Mutating a minibinder against Legionella YceD

The target is the large ribosomal RNA subunit accumulation protein YceD from Legionella: MQINLRKAVNQGPQHLSLTLTERLPYYIEPPVHLECGYAVERKDNYYLVNLNVRGDLTITCQRCLKPFAHAYANHLELAVCGSEEAAEKLLTTYEAIVALDNQIDLEGLITDELHLYSPQSHEDPNECDPEIAAYIHAERQ

The starting binder, our first reference: MERITETRRVMGFIFRLEAEYDKETKRIVSVSVSYEPVDPEASSSGPSSRVARFLLRLFFRRIRRQ

Here is the predicted structure of the unmutated complex.
Amino acid sequence: MQINLRKAVNQGPQHLSLTLTERLPYYIEPPVHLECGYAVERKDNYYLVNLNVRGDLTITCQRCLKPFAHAYANHLELAVCGSEEAAEKLLTTYEAIVALDNQIDLEGLITDELHLYSPQSHEDPNECDPEIAAYIHAERQ
Amino acid sequence: MERITETRRVMGFIFRLEAEYDKETKRIVSVSVSYEPVDPEASSSGPSSRVARFLLRLFFRRIRRQ
């Protein structure tokens, strides 16, 4: 899904539902249903995108291989720049991407966020399968 | 299974990005990033996580275009 950044600045905050199936992390069970809120602000030489994404994921724990539910929620403030050189200057303050035509692929971007921010395993190892958790504790002692 | 790799020099570091993509399941099986300083005596701290994520976002977009 392509978003025109110039148009989005004038539209104000937007909200939509997404269903993702392709290029997902291996450990996330498709389909993924997400609710997305976004708003775009124009700056001098870049657009600033505020993105809020939430939804329930089913993740296969890569430690114990048991599936678990994860309540995904992420807020991203993202600078969209015309060049890599411009983006590098902004990385001290913001997350950044490059877009040459004032367009972003929203589904692609959110799929990337799942790769960057979703856990691959139970965040607390003690929530793993009891047999695996006992093994993990024995190894540490 | 398709292996995709990329090397980039950014902000005083050399980054290596690798991914494995399964065409049959349309899933990314693994992603890894590693880095080393261009000048080992110039820095003892790693690059910022934001730089790594920026490069990963570029890398993921390249994977989508294949």

All structures here are modeled, and the effects on binding are estimates that no experiment has tested.

Binder Phe54 rests against target Ala87, Leu91, Ala96, Ile97 and Val98. Does Phe54Val give the target a stronger partner than the reference? No, a far weaker one is predicted. No reliable bound structure emerges, probably because valine is too short to fill this hydrophobic patch.

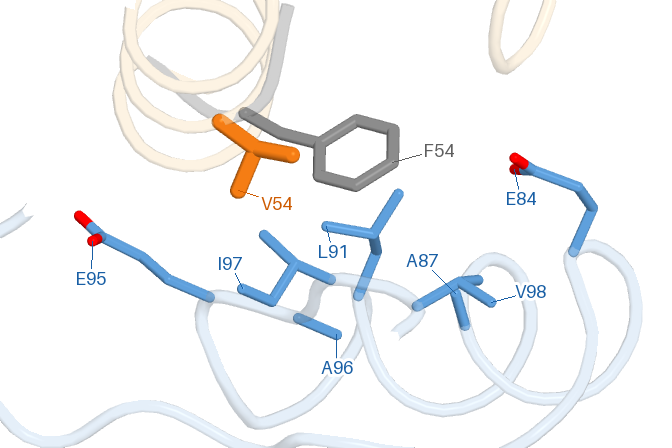
Phe54Val by target Leu91 and Ile97, with the old side chain gray, the new one orange and target residues blue. Throughout, dashed lines are the polar contacts of just the one model drawn; the text follows the consensus of the predictions, so the two can differ.

Binder Arg8 pairs with target Glu84, Tyr21 touches target Arg23, and Arg53 and Arg57 both pair with target Glu95. Would Arg8Glu, Tyr21Val, Arg53Tyr and Arg57Glu make a stronger or weaker candidate? Far weaker, by prediction. The binder cannot be placed confidently, plausibly because acids now face an acidic surface.

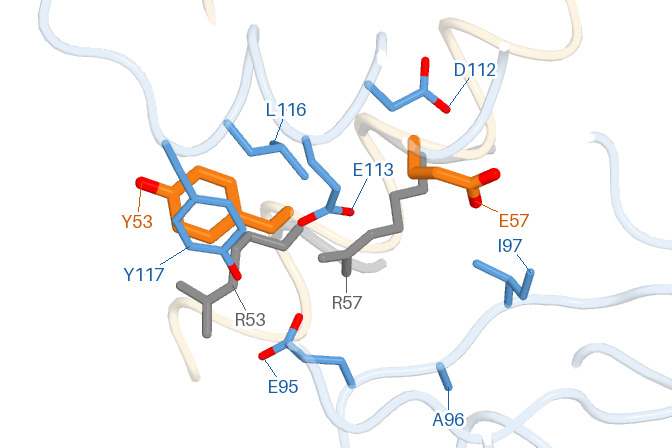
Arg57Glu and Arg53Tyr, overlaid on the reference pose, by target Glu95 and Glu113.

Binder Arg53 contacts target Glu95, Leu116 and Tyr117. Verdict on Arg53His? Neutral in the model, so arginine stays. Histidine keeps all three neighbors, and its hydrogen bond to target Glu95 may offset the lost salt bridge.

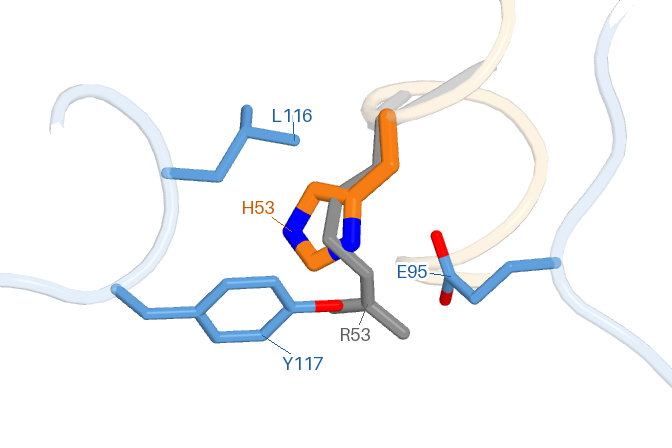
Arg53His by target Glu95, Leu116 and Tyr117.

Binder Lys26 forms a salt bridge with target Glu22 and a backbone hydrogen bond with target Arg23. Does Lys26Pro make a stronger partner? No, an equivalent one is predicted, and the reference stands. Proline keeps the backbone bond and still touches target Glu22, suggesting the salt bridge is dispensable.

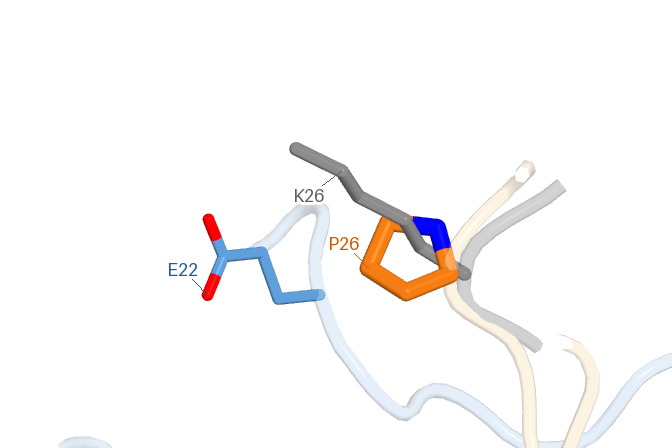
Lys26Pro beside target Glu22.

Binder Arg27 and Ile28 hydrogen-bond to the target loop around Tyr26, Phe54 fills the hydrophobic patch, and Phe60 meets target Asp112, His115 and Leu116. Would Arg27Met, Ile28Thr, Phe54Leu and Phe60Met bind more strongly or weakly? Far more weakly, the model suggests. It finds no convincing complex; losing both aromatic rings is a possible cause.

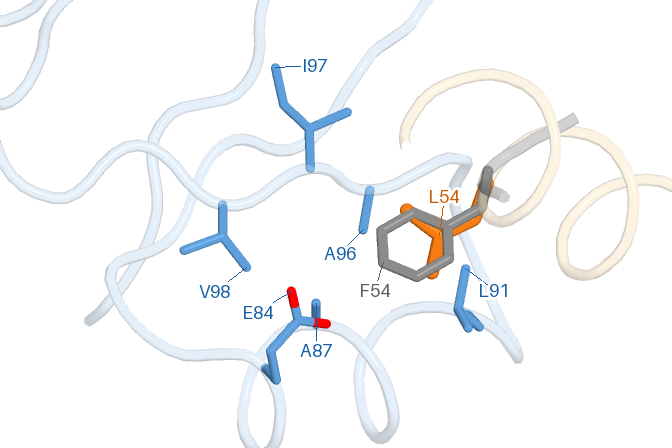
Phe54Leu by target Ala87, Leu91 and Ile97.

Binder Met11 touches target Glu88 and Leu91, Leu58 touches target Glu84, and Ile63 and Gln66 graze target Arg23. Verdict on Met11Lys, Leu58Pro, Ile63His and Gln66Ile? Highly detrimental, as computed. The binding geometry becomes uncertain. Proline may disrupt the binder's helix, though its effect is not isolated.

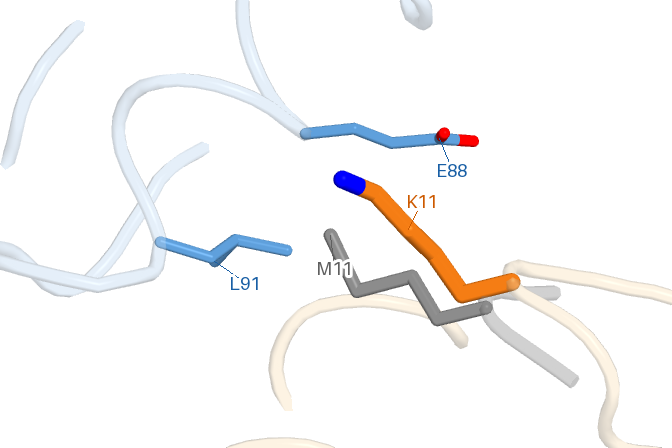
Met11Lys, overlaid on the reference pose, by target Glu88 and Leu91.

Binder Arg8 pairs with target Glu84, Leu56 and Phe60 share target Leu116, and Ile63 skims target Arg23. Do Arg8Ser, Leu56Phe, Phe60Leu and Ile63Asp yield a stronger partner? No, a much weaker one is expected. Phe56 reaches target His115 and Asp63 pairs with target Arg23, but Ser8 loses the salt bridge and Leu60 retains only target Asp112. The losses apparently outweigh the gains.

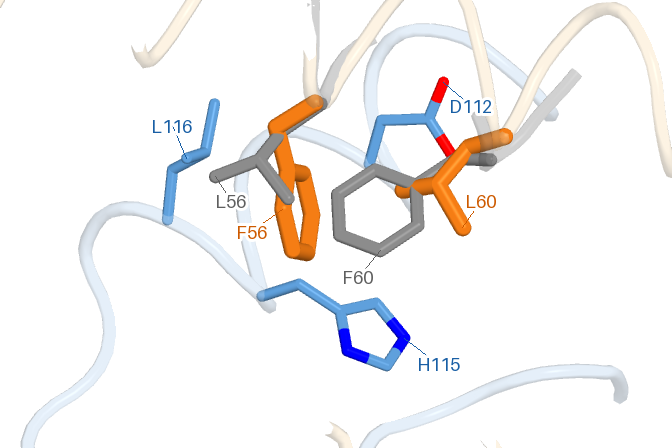
Phe60Leu and Leu56Phe by target Asp112, His115 and Leu116.

Binder Ile28 bonds through its backbone to target Leu24 and Tyr26, Arg50 and Arg57 pair with target Glu95, and Gln66 brushes target Arg23. Would Ile28Met, Arg50Lys, Arg57Ala and Gln66His make a stronger or weaker candidate? Much weaker, by prediction. No dependable pose results. One suspect is Ala57, which has neither arginine's charge nor its reach.

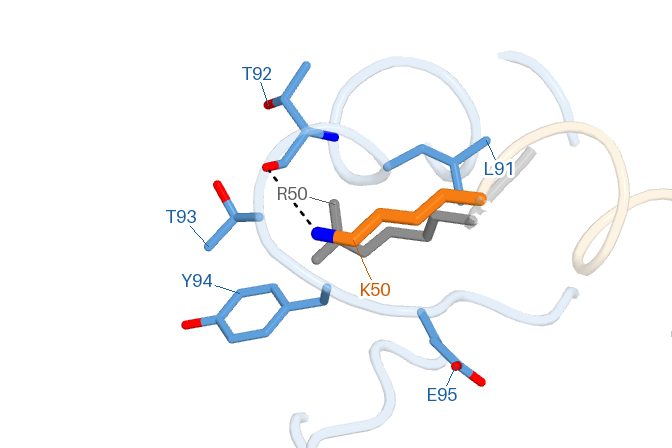
Arg50Lys by target Leu91, Tyr94 and Glu95.

Binder Tyr21 and Lys26 contact target Arg23, Val31 grazes target His115, and Arg61 hydrogen-bonds to the backbone of target Val98. Verdict on Tyr21Arg, Lys26His, Val31Asn and Arg61Lys? Detrimental in the model. Lys61 keeps its bond, while the other new residues make no lasting target contact. Asparagine may suit the binder's strand less well than valine, but the cause is unresolved.

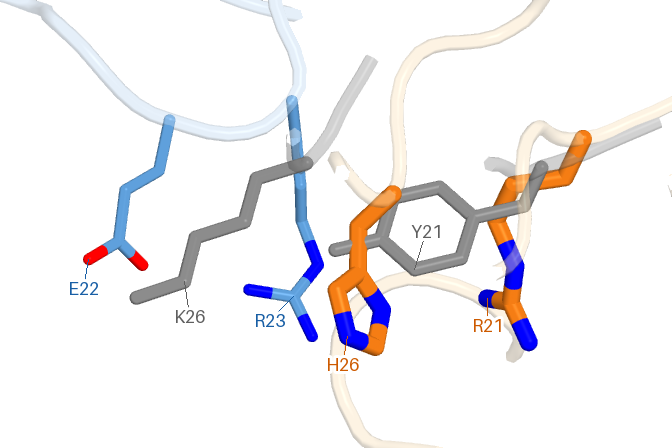
Lys26His and Tyr21Arg by target Glu22 and Arg23.

Binder Val10 skims target Glu88, Tyr21 touches target Arg23, and Arg50 and Arg61 hydrogen-bond to the target backbone. Do Val10Lys, Tyr21Ser, Arg50Leu and Arg61Tyr give a stronger partner? No, a weaker one is predicted. Lys10 gains salt bridges to target Glu84 and Glu88, perhaps too little to repay the loss of those backbone bonds and the Tyr21 contact.

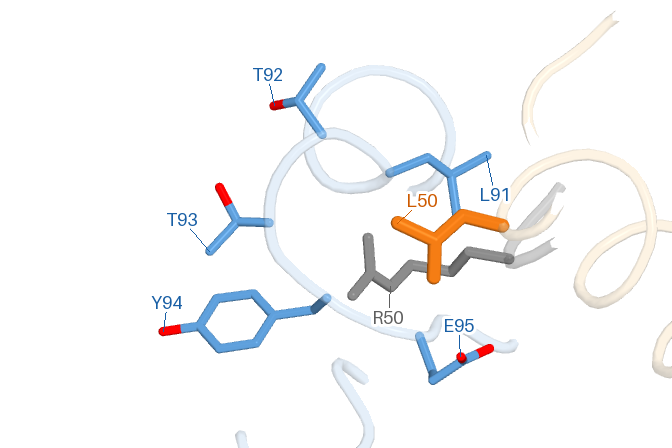
Arg50Leu by target Leu91, Tyr94 and Glu95.

Binder Arg8, Lys26 and Arg57 all pair with target glutamates, and Phe60 lies against target His115 and Leu116. Would Arg8Asn, Lys26Glu, Arg57Tyr and Phe60Asn strengthen or weaken binding? Weaken it greatly, the model suggests. The design has no trustworthy placement, plausibly because it gives up complementary charges and hydrophobic packing together.

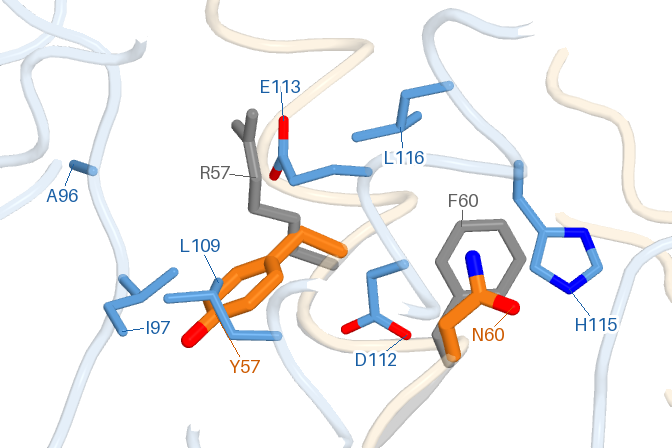
Arg57Tyr and Phe60Asn, overlaid on the reference pose, by target Glu113, His115 and Leu116.

Binder Arg50 pairs with target Glu95 and hydrogen-bonds to the backbone of target Leu91 and Tyr94. Verdict on Arg50Val? Neutral, as computed, so it is not kept. Valine loses these polar links but still touches target Leu91 and Glu95, suggesting that modest packing suffices here.

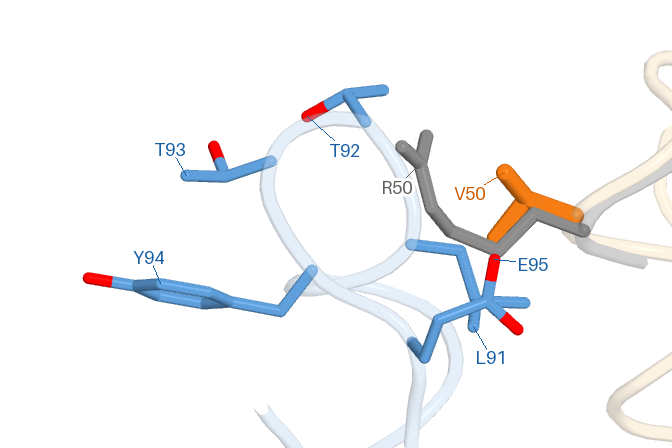
Arg50Val by target Leu91, Tyr94 and Glu95.

Binder Phe54 occupies the hydrophobic patch, Leu56 touches target Leu116, and Val10 and Ile63 graze target Glu88 and Arg23, respectively. Do Val10Leu, Phe54Tyr, Leu56Phe and Ile63Thr make a stronger partner? No, a weaker one is expected. Thr63 hydrogen-bonds to target Arg23, but Tyr54 loses target Val98. Its hydroxyl may fit the nonpolar patch poorly, though the other mutations could contribute.

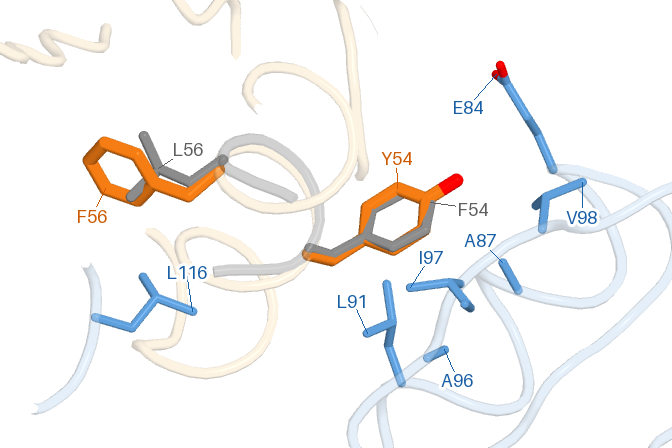
Phe54Tyr and Leu56Phe by target Leu91, Val98 and Leu116.

Binder Lys26 contacts target Glu22 and Arg23. Would Lys26Gly be a stronger or weaker candidate? Stronger, by prediction, and it becomes the reference. Glycine only brushes target Arg23, binder Tyr21 loses that neighbor, and binder Ile28 loses its backbone bond to target Tyr26. These contacts do not explain the gain.

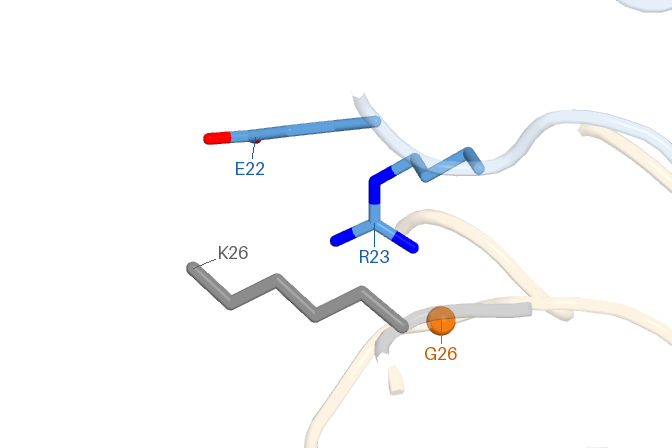
Lys26Gly by target Glu22 and Arg23.

Binder Arg64 pairs with target Asp112 and contacts target Arg23 and Gly108. Verdict on Arg64Tyr? Neutral in the model, leaving the reference unchanged. Tyrosine hydrogen-bonds to target His115 and the backbone of target Arg23, apparently an even trade for arginine's interactions.

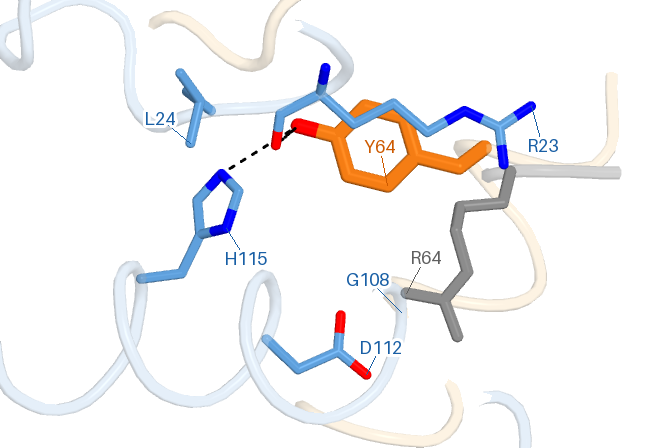
Arg64Tyr by target Arg23, Asp112 and His115.

Binder Arg8 and Arg57 pair with target glutamates, Val10 touches target Glu88, and Phe60 meets target His115 and Leu116. Do Arg8Val, Val10Ala, Arg57Trp and Phe60Leu give a stronger partner? No, a far weaker one is predicted. No credible complex emerges, possibly because salt bridges and the ring at position 60 disappear together.

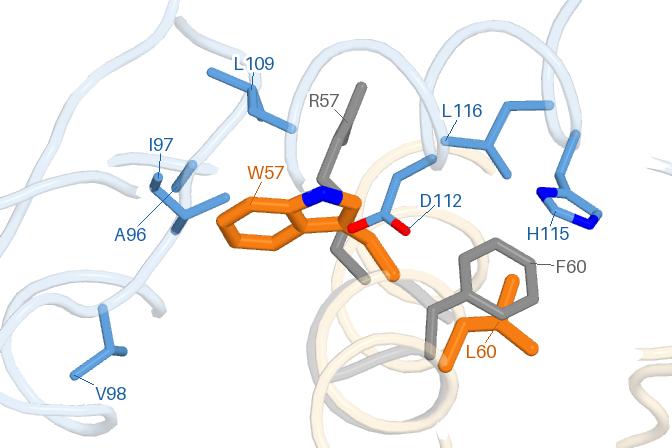
Arg57Trp and Phe60Leu, overlaid on the reference pose, by target Ile97, His115 and Leu116.

Binder Ser49 has no stable target contact, Arg50 pairs with target Glu95, Ile63 skims target Arg23, and Arg64 pairs with target Asp112. Would Ser49Lys, Arg50Asn, Ile63Val and Arg64Tyr make a stronger or weaker candidate? Stronger, as modeled, and all four are kept. Asn50 preserves the hydrogen bonds to the backbone of target Leu91 and Tyr94, Tyr64 packs against and hydrogen-bonds to target Arg23 and His115, and binder Val51 now touches target Leu91. Lys49 and Val63 make no lasting contact. Since Arg64Tyr alone is neutral, the gain probably needs at least one of its companions.

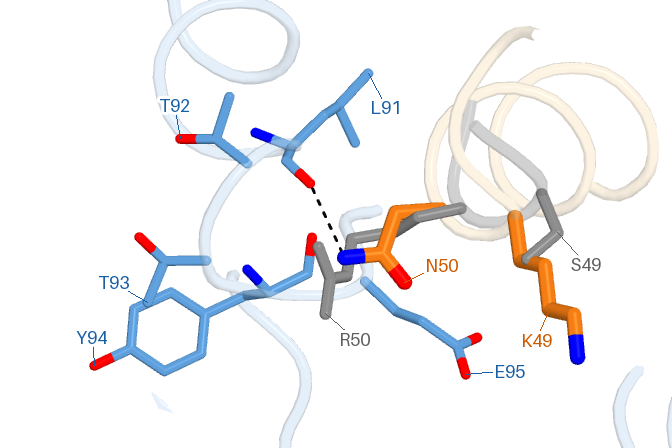
Arg50Asn and Ser49Lys with target Leu91, Tyr94 and Glu95.

The best predicted design carries Lys26Gly, Ser49Lys, Arg50Asn, Ile63Val and Arg64Tyr: MERITETRRVMGFIFRLEAEYDKETGRIVSVSVSYEPVDPEASSSGPSKNVARFLLRLFFRRVYRQ

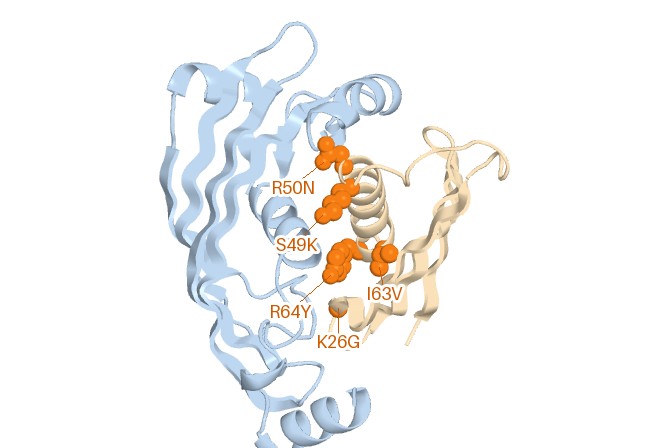
The final complex, with the target pale blue, the binder pale orange and the mutated side chains as orange spheres.

The predictions favor a binder helix combining aromatic packing with positive charge. The clearest need is Phe54, on the target patch around Leu91 and Ile97. Phe60 against target His115 and Leu116, and Arg57 and the strand residue Arg8 opposite target glutamates, also look worth keeping, although they are only ever mutated alongside other residues.

Elsewhere on the binder, the predictions allow more choice: arginine or histidine at 53, arginine or tyrosine at 64, and arginine, valine or asparagine at 50. At 26 they prefer glycine. They argue against shrinking Phe54 and, less directly, against shrinking Phe60, placing proline within the helix, or setting acidic side chains opposite the target's glutamates.